A nanobody against a DUF1858 domain-containing protein

The target is a DUF1858 domain-containing protein from Candidatus Schekmanbacteria, or possibly one domain of it.

Target sequence: MPGQINKDMLIGDIIKLYPKAKEIIEKYFWEGCFTCPGINIESLSFGANIHGIDVNKIVNEINSKVKS

Starting nanobody: EVQLVESGGGLVQTGDSLRLSCAASGSGLRIYIAAWFRQAPGKQRELVARVDINDNTRYADFAKVRFTISRDTAKQTVYLQMSSLRPEDTAVYYCAVRTSYGPYWGQGTQVTVSS

Structure prediction before any mutation:
């Protein structure tokens, strides 16, 4: 569905579709996480897992913000 | 090309210690985060411990006392020292890294703790 993101999308692709998702992801990971060049080619689920975060929380927040 | 090779797993008894190793190949590699995960049969994979480029560490609650993550940057190797092992620690242990070239997972190493 256009306008929806999921855990298996690359973080870089999510940001291209919804630039506002960048600040949401930084909130869950840490400020400045986008200074790592590789973050754009990792999936949201990988990033959430390595930070010990429930990826569903991030997905739900992003999808809520892009729909509202 | 980046490859991660885990080693150090095996069959041990309750109370034993094991040290897992995860060696990353590739020149010019920068590891921003290294982590150990584990997955027991029928369960979801869970974070055990992680260490970042500044040596800040974080552990799952079950690991805080008994496990220690460390790294040797000269060897591009990450370790998980496990002590006081219990049958509940039985799982395949995976290393994962966030690098400048993206994410990589190891193939996994089996740890089996008998009573």
């Amino acid at each position: 569905m256009p306008g929806q993101i999921n855990k298996d999308m690359l973080i870089g692709d999510i940001i291209k579709l919804y630039p506002k998702a960048k600040e949401i992801i930084e909130k869950y990971f840490w400020e400045g996480c986008f200074t790592c060049p590789g973050i754009n080619i990792e999936s949201l689920s990988f990033g959430a897992n390595i930070h010990g975060i429930d990826v569903n929380k991030i997905v739900n927040e992003i999808n809520s913000k892009v729909k509202s | 090309e980046v490859q991660l090779v885990e080693s150090g797993g095996g069959l041990v008894q309750t109370g034993d210690s094991l040290r897992l190793s995860c060696a990353a190949s590739g020149s010019g590699l920068r590891i921003y985060i290294a982590a150990w995960f584990r997955q027991a049969p029928g369960k979801q994979r869970e974070l055990v411990a992680r260490v970042d480029i500044n040596d800040n560490t974080r552990y799952a609650d079950f690991a805080k006392v008994r496990f220690t993550i460390s790294r040797d940057t000269a060897k591009q190797t990450v370790y998980l020292q496990m002590s006081s092992l219990r049958p509940e620690d039985t799982a395949v242990y995976y290393c994962a890294v966030r690098t400048s070239y993206g994410p990589y997972w190891g193939q996994g190493t089996q740890v089996t703790v008998s009573s």

The site spans helices and loops of the target. It offers nonpolar surface at Trp30, Phe46 and Ile50, a stretch of small residues at Cys36, Pro37 and Gly38, and polar partners in Glu42 and His51. The nanobody meets it with its three binding loops, CDR1 to CDR3, and part of its framework. Numbering is sequential along each chain and follows no antibody scheme.

Structures and outcomes alike are computed rather than measured, each effect coming from a comparison of predicted interfaces. Every variant is built on and judged against the reference, the best design so far. All replacements are in the binder.

Variant 1. With G102N, the nanobody is expected to be a much weaker binder. Gly102 in CDR3 only grazes the target's Gly38 and Ile41, yet with asparagine there the complex cannot be modelled reliably. The loop may need glycine's small size or its backbone freedom.

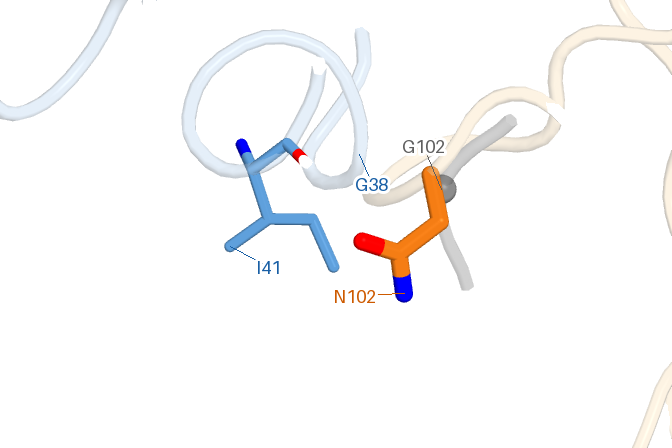
G102N overlaid on the earlier pose near target Gly38 and Ile41, with the old residue gray, the new side chain orange and the target's residues blue. Here and below, any dashes link polar atoms that lie close in one sampled model; the discussion ignores those that don't recur across predictions.

Variant 2. Y32L and I33R together are expected to give a much weaker binder. In the reference's CDR1, Tyr32 rests on target Cys36 and Pro37, and Ile33 on target Trp30 and Ile50. The variant has no dependable placement. A charge against that nonpolar surface could be costly, but this pair does not separate the two effects.

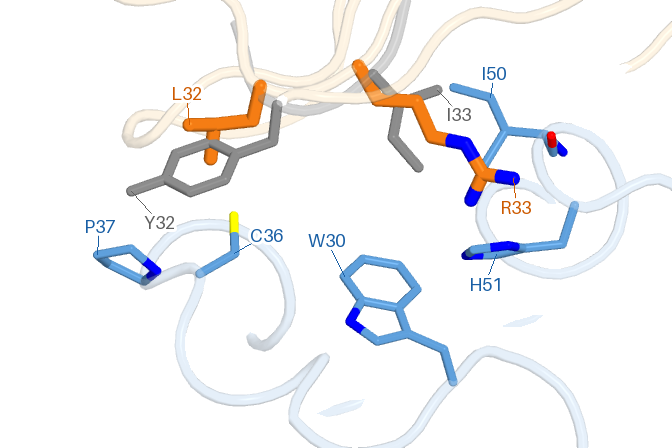
Y32L and I33R overlaid on the earlier pose, with target Trp30, Cys36, Pro37 and Ile50.

Variant 3. A35W, S100T and Y101V are combined, and a much weaker binder is expected. Ala35 in CDR1 sits against target Ile50, while in CDR3 Ser100 brushes target Pro37 and Gly38, and Tyr101 target Ile41. Tryptophan may not fit in alanine's space, though the new geometry is uncertain and any of the replacements could contribute.

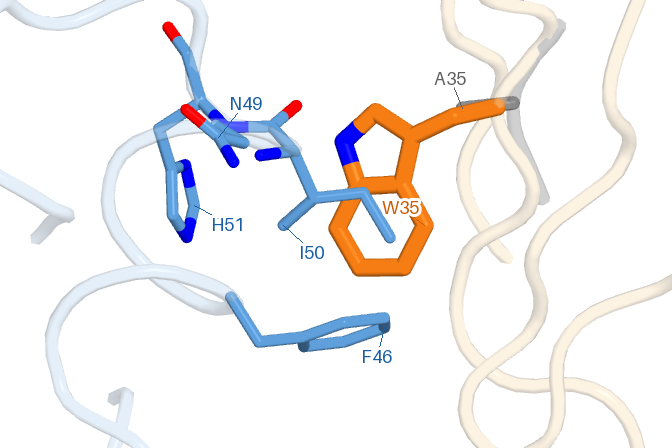
A35W overlaid on the earlier pose, with target Phe46, Asn49, Ile50 and His51.

Variant 4. Y32L alone is expected to make a weaker binder. Its pose is uncertain, but leucine probably covers target Cys36 and Pro37 less well than tyrosine, whose flat ring suits proline. The loss is milder than in variant 2, suggesting that I33R does further harm there.

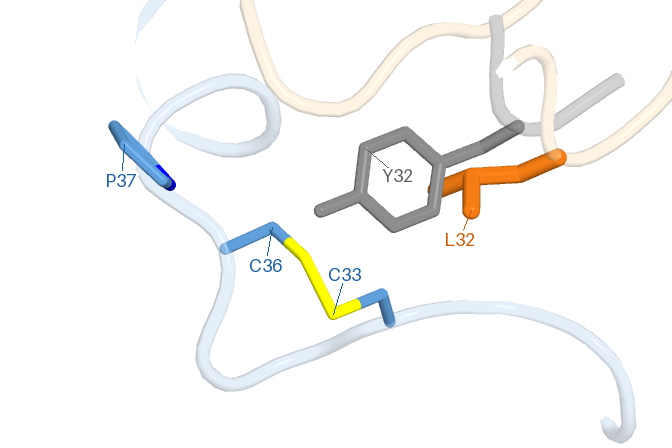
Y32L beside target Cys33, Cys36 and Pro37.

Variant 5. The N56R variant is expected to be a stronger binder and becomes the reference. Neither asparagine nor arginine at this CDR2 position keeps a lasting contact with the target, so the residue's own contacts do not explain the gain.

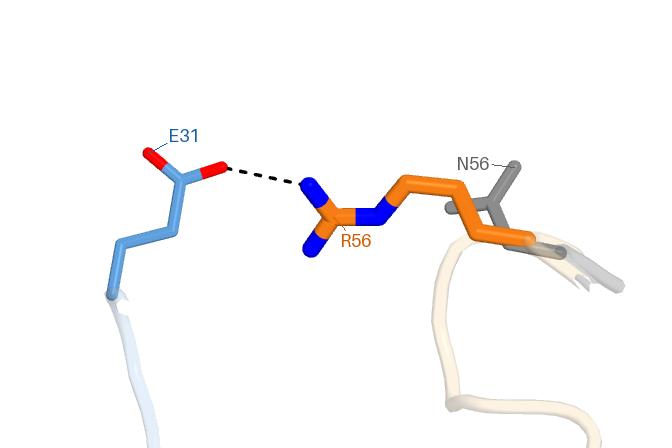
N56R shown with target Glu31.

Variant 6. A much weaker binder is expected from T99R. Thr99 in CDR3 makes only light contact with target Cys36 and Gly38, and the arginine variant cannot be placed with confidence. With so little direct contact to lose, the long, charged side chain may instead disturb the loop's shape.

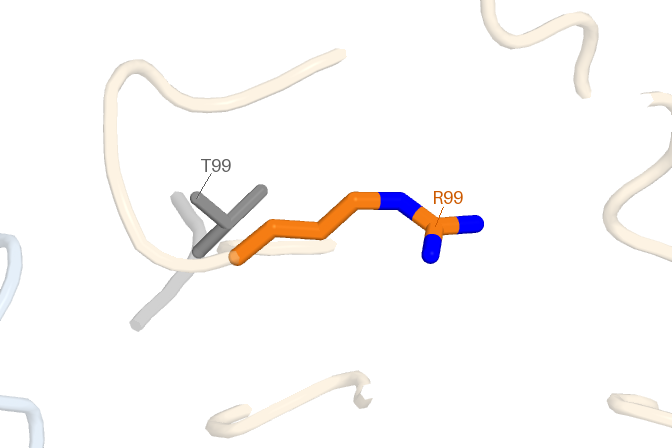
T99R, with no target residue near enough to be drawn.

Variant 7. G102N, now on the reference carrying Arg56, is again expected to yield a much weaker binder. The glycine still skims target Gly38 and Ile41, and replacing it again leaves the binding mode unresolved. The change in CDR2 does not appear to relax the constraint in CDR3.

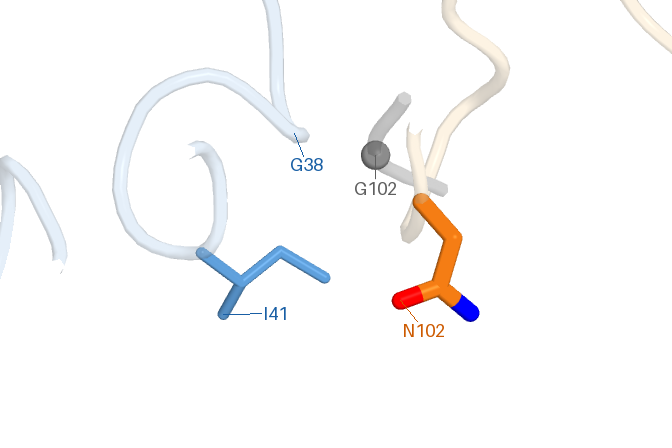
G102N beside target Gly38 and Ile41.

Variant 8. R98H is expected to leave a much weaker binder. Arg98 in CDR3 lies against target Cys36, Ile39, Ile50 and His51, forms a salt bridge with Glu42 and hydrogen-bonds to His51. No reliable complex emerges with histidine, which is shorter and mostly neutral and probably cannot serve both polar partners.

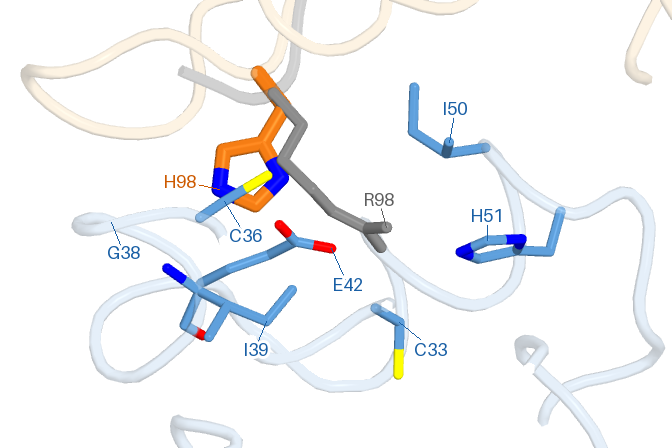
R98H among target Cys36, Ile39, Glu42, Ile50 and His51.

Variant 9. For G102I, the expectation is a much weaker binder. A branched hydrocarbon replaces the glycine next to target Gly38 and Ile41, and the pose becomes uncertain. Since polar asparagine and nonpolar isoleucine fare alike, size or backbone geometry is a likelier cause than polarity.

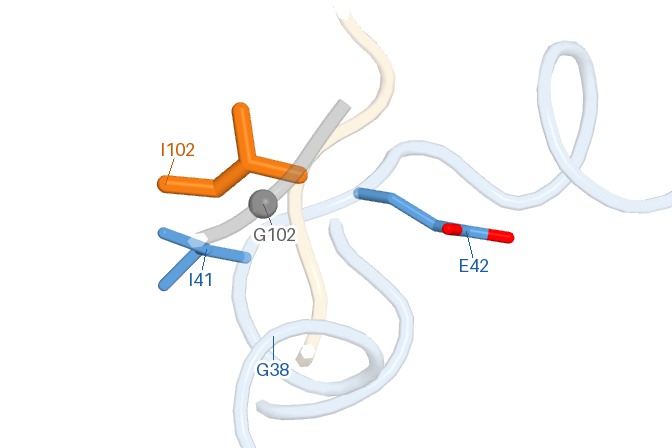
G102I overlaid on the earlier pose, with target Gly38, Ile41 and Glu42.

Variant 10. With R98Y, a much weaker binder is expected. Tyrosine offers bulk and a hydrogen-bonding hydroxyl, but lacks the positive charge that arginine pairs with target Glu42. The variant finds no trustworthy fit, which suggests that bulk and polarity are not enough here.

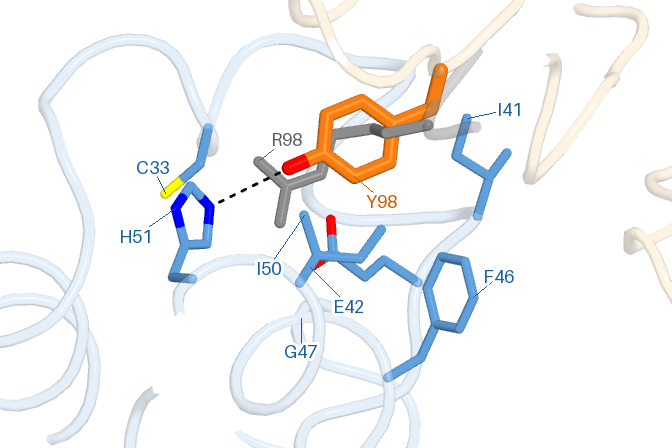
R98Y among target Glu42, Phe46, Ile50 and His51.

Variant 11. The R98S variant is also expected to be a much weaker binder. Serine is probably too short either to reach target Glu42 and His51 or to cover the nonpolar surface along arginine's stem. Its own contacts are unknown, because the complex is poorly defined.

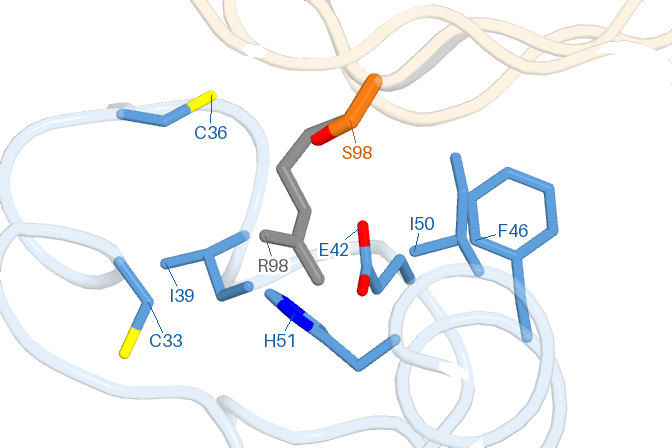
R98S overlaid on the earlier pose, with target Cys36, Ile39, Glu42, Ile50 and His51.

Variant 12. Pairing Y32R with S100F is expected to produce a much weaker binder. In the reference, the binder's Tyr32 and Ser100 both lean on target Pro37, and the Ser100 backbone hydrogen-bonds to that of target Gly38. The variant has no settled pose. Both replacements could upset the fit around the proline, and their shares cannot be told apart.

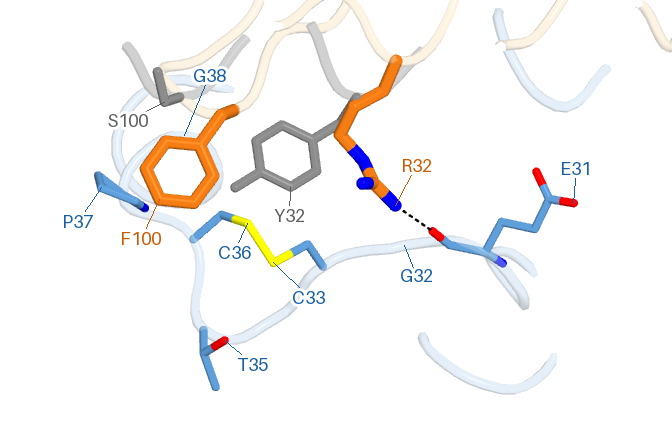
Y32R and S100F near target Cys36, Pro37 and Gly38.

Variant 13. G102H is expected to give a much weaker binder. Glycine's glancing approach to target Gly38 and Ile41 gives way to an ill-defined complex. A flat ring seems no easier to accommodate than an amide or a branched chain, supporting a need for glycine itself.

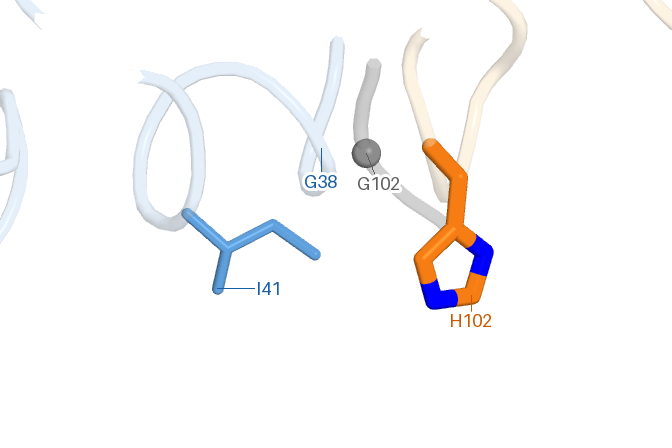
G102H beside target Gly38 and Ile41.

Variant 14. With S100N, the nanobody is expected to be a stronger binder, and the replacement joins N56R in the reference. Like serine, the asparagine rests on target Pro37 and makes a main-chain hydrogen bond with the backbone of target Gly38. These unchanged contacts leave the gain unexplained.

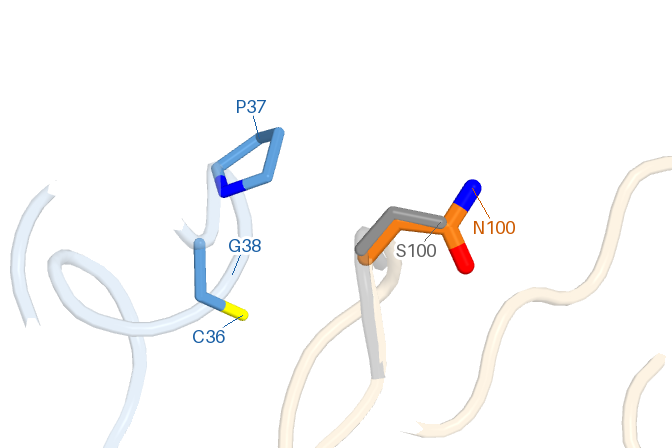
S100N beside target Cys36, Pro37 and Gly38.

Variant 15. I33L and R50S together are expected to make a stronger binder, and both are carried forward. In CDR1, Leu33 reaches target Trp30 as well as Ile50, where the reference's isoleucine meets only Ile50. In CDR2, Arg50 lies on target His51 and hydrogen-bonds to its backbone, whereas Ser50 bonds to the backbone of target Ile50. Elsewhere the binder's Phe37 gains contact with target Ile50 as Arg98 loses it, its Asp52 meets target Trp30, and its Arg56 bonds to the backbone of target Glu31. The smaller serine may let CDR2 settle closer, but neither replacement is tested alone.

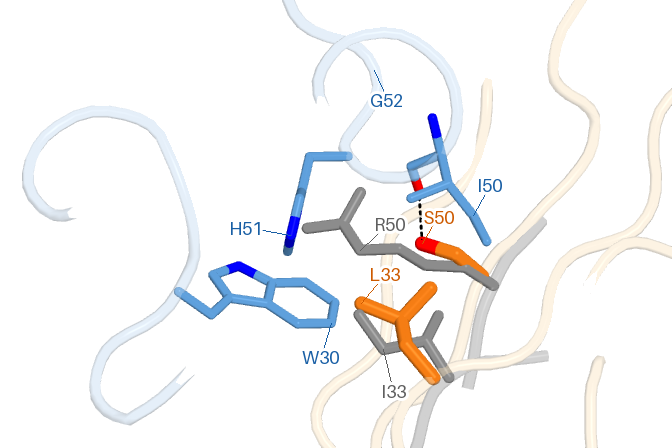
I33L and R50S with target Trp30, Ile50, His51 and Gly52.

Variant 16. The A35S variant is expected to be about as strong a binder as the reference, which stays in place. Serine keeps alanine's contact with target Ile50 and adds a hydrogen bond to its backbone, while the binder's Arg98 shifts its packing from target His51 to Ile50. The new bond may only repay the cost of stripping water from the hydroxyl.

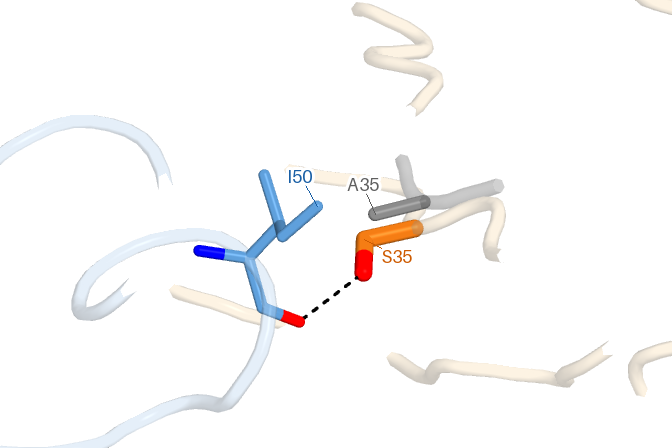
A35S beside target Ile50.

Variant 17. V97T, Y101Q and G102Y, all in CDR3, are expected to result in a much weaker binder. The original contacts are faint: Val97 with target Phe46 and Ile50, Tyr101 with target Ile41, and Gly102 with target Gly38 and Ile41. The variant cannot be positioned reliably. Earlier single replacements make loss of the glycine a plausible cause, without clearing the other two.

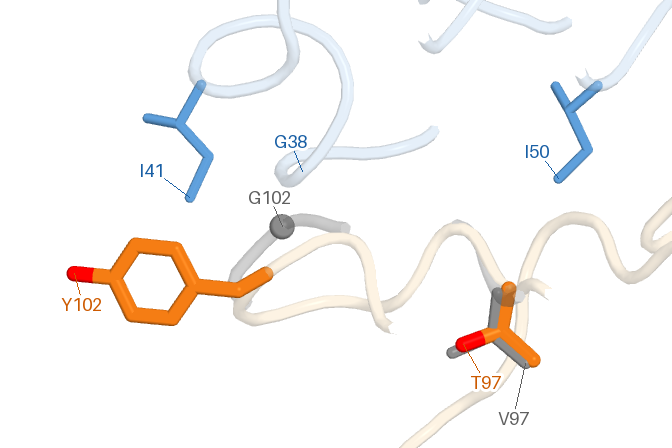
V97T and G102Y with target Gly38, Ile41 and Ile50.

Variant 18. From A35S, T57V and T99S together a stronger binder is expected, and this variant becomes the reference. Ser35 again adds a bond to the backbone of target Ile50. Like the threonines they replace, Val57 in CDR2 only brushes target Trp30, and Ser99 target Cys36 and Gly38. The binder's Arg98 gains packing against target Phe29, Glu42 and Ile50, and loses it against His51 while keeping that hydrogen bond. Because A35S alone changes little, the gain presumably involves one or both of the other replacements, perhaps through the reseated arginine.

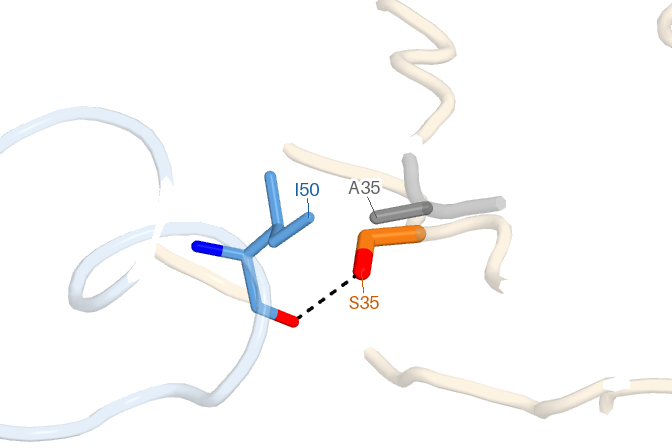
A35S shown with target Ile50.

Variant 19. R98Y on this reference is expected to be a much weaker binder. It removes the arginine that lies along target Phe29, Cys36, Ile39 and Ile50 and links Glu42 with His51, and no dependable pose remains. The gains elsewhere apparently cannot make up for those interactions.

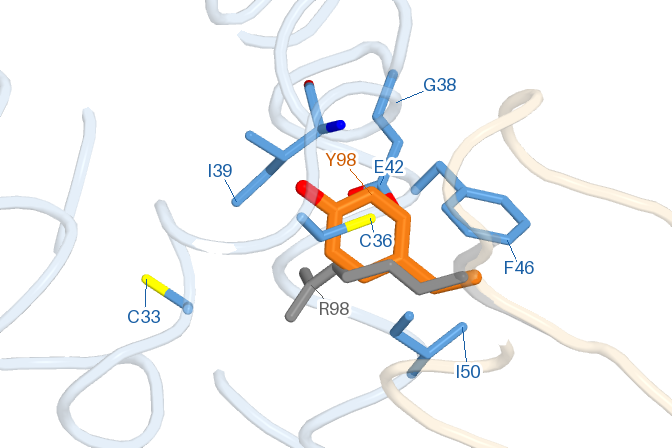
R98Y overlaid on the earlier pose, with target Cys36, Ile39, Glu42 and Ile50.

The best design overall is variant 18, carrying I33L, A35S, R50S, N56R, T57V, T99S and S100N. It is expected to be a much stronger binder than the starting nanobody, and its interface is predicted with confidence.

Final sequence: EVQLVESGGGLVQTGDSLRLSCAASGSGLRIYLASWFRQAPGKQRELVASVDINDRVRYADFAKVRFTISRDTAKQTVYLQMSSLRPEDTAVYYCAVRSNYGPYWGQGTQVTVSS

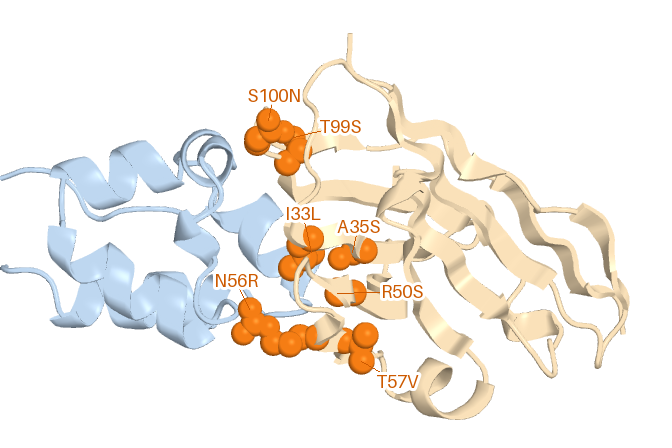
The whole final complex, with the target pale blue, the binder pale orange and the side chains that differ from the start as orange spheres.

The predictions favor, above all, arginine at binder position 98 and glycine at 102. The arginine combines nonpolar packing with a salt bridge to target Glu42 and a hydrogen bond to His51, while the glycine seems to supply room or loop geometry. Around target Pro37, they favor tyrosine at binder position 32 and asparagine at 100. The binder's Ala96, Pro103 and Trp105 cover target Phe46, and its Phe37 meets target Asn49 and Ile50, although these positions are never varied.

Near target Trp30 and Ile50, the favored combination is leucine at binder position 33 with serines at 35 and 50 that bond to the target's backbone, though these help only as parts of combined changes. Arginine at 56 helps on its own, and in the final design it joins the binder's Asp52 and Arg58 against target Trp30. The predictions disfavor replacing the binder's Arg98, Gly102 or Tyr32, or placing arginine at 99. Less certainly, since the evidence comes from combinations, they also disfavor arginine at 33 and large aromatic side chains at 35 and 100.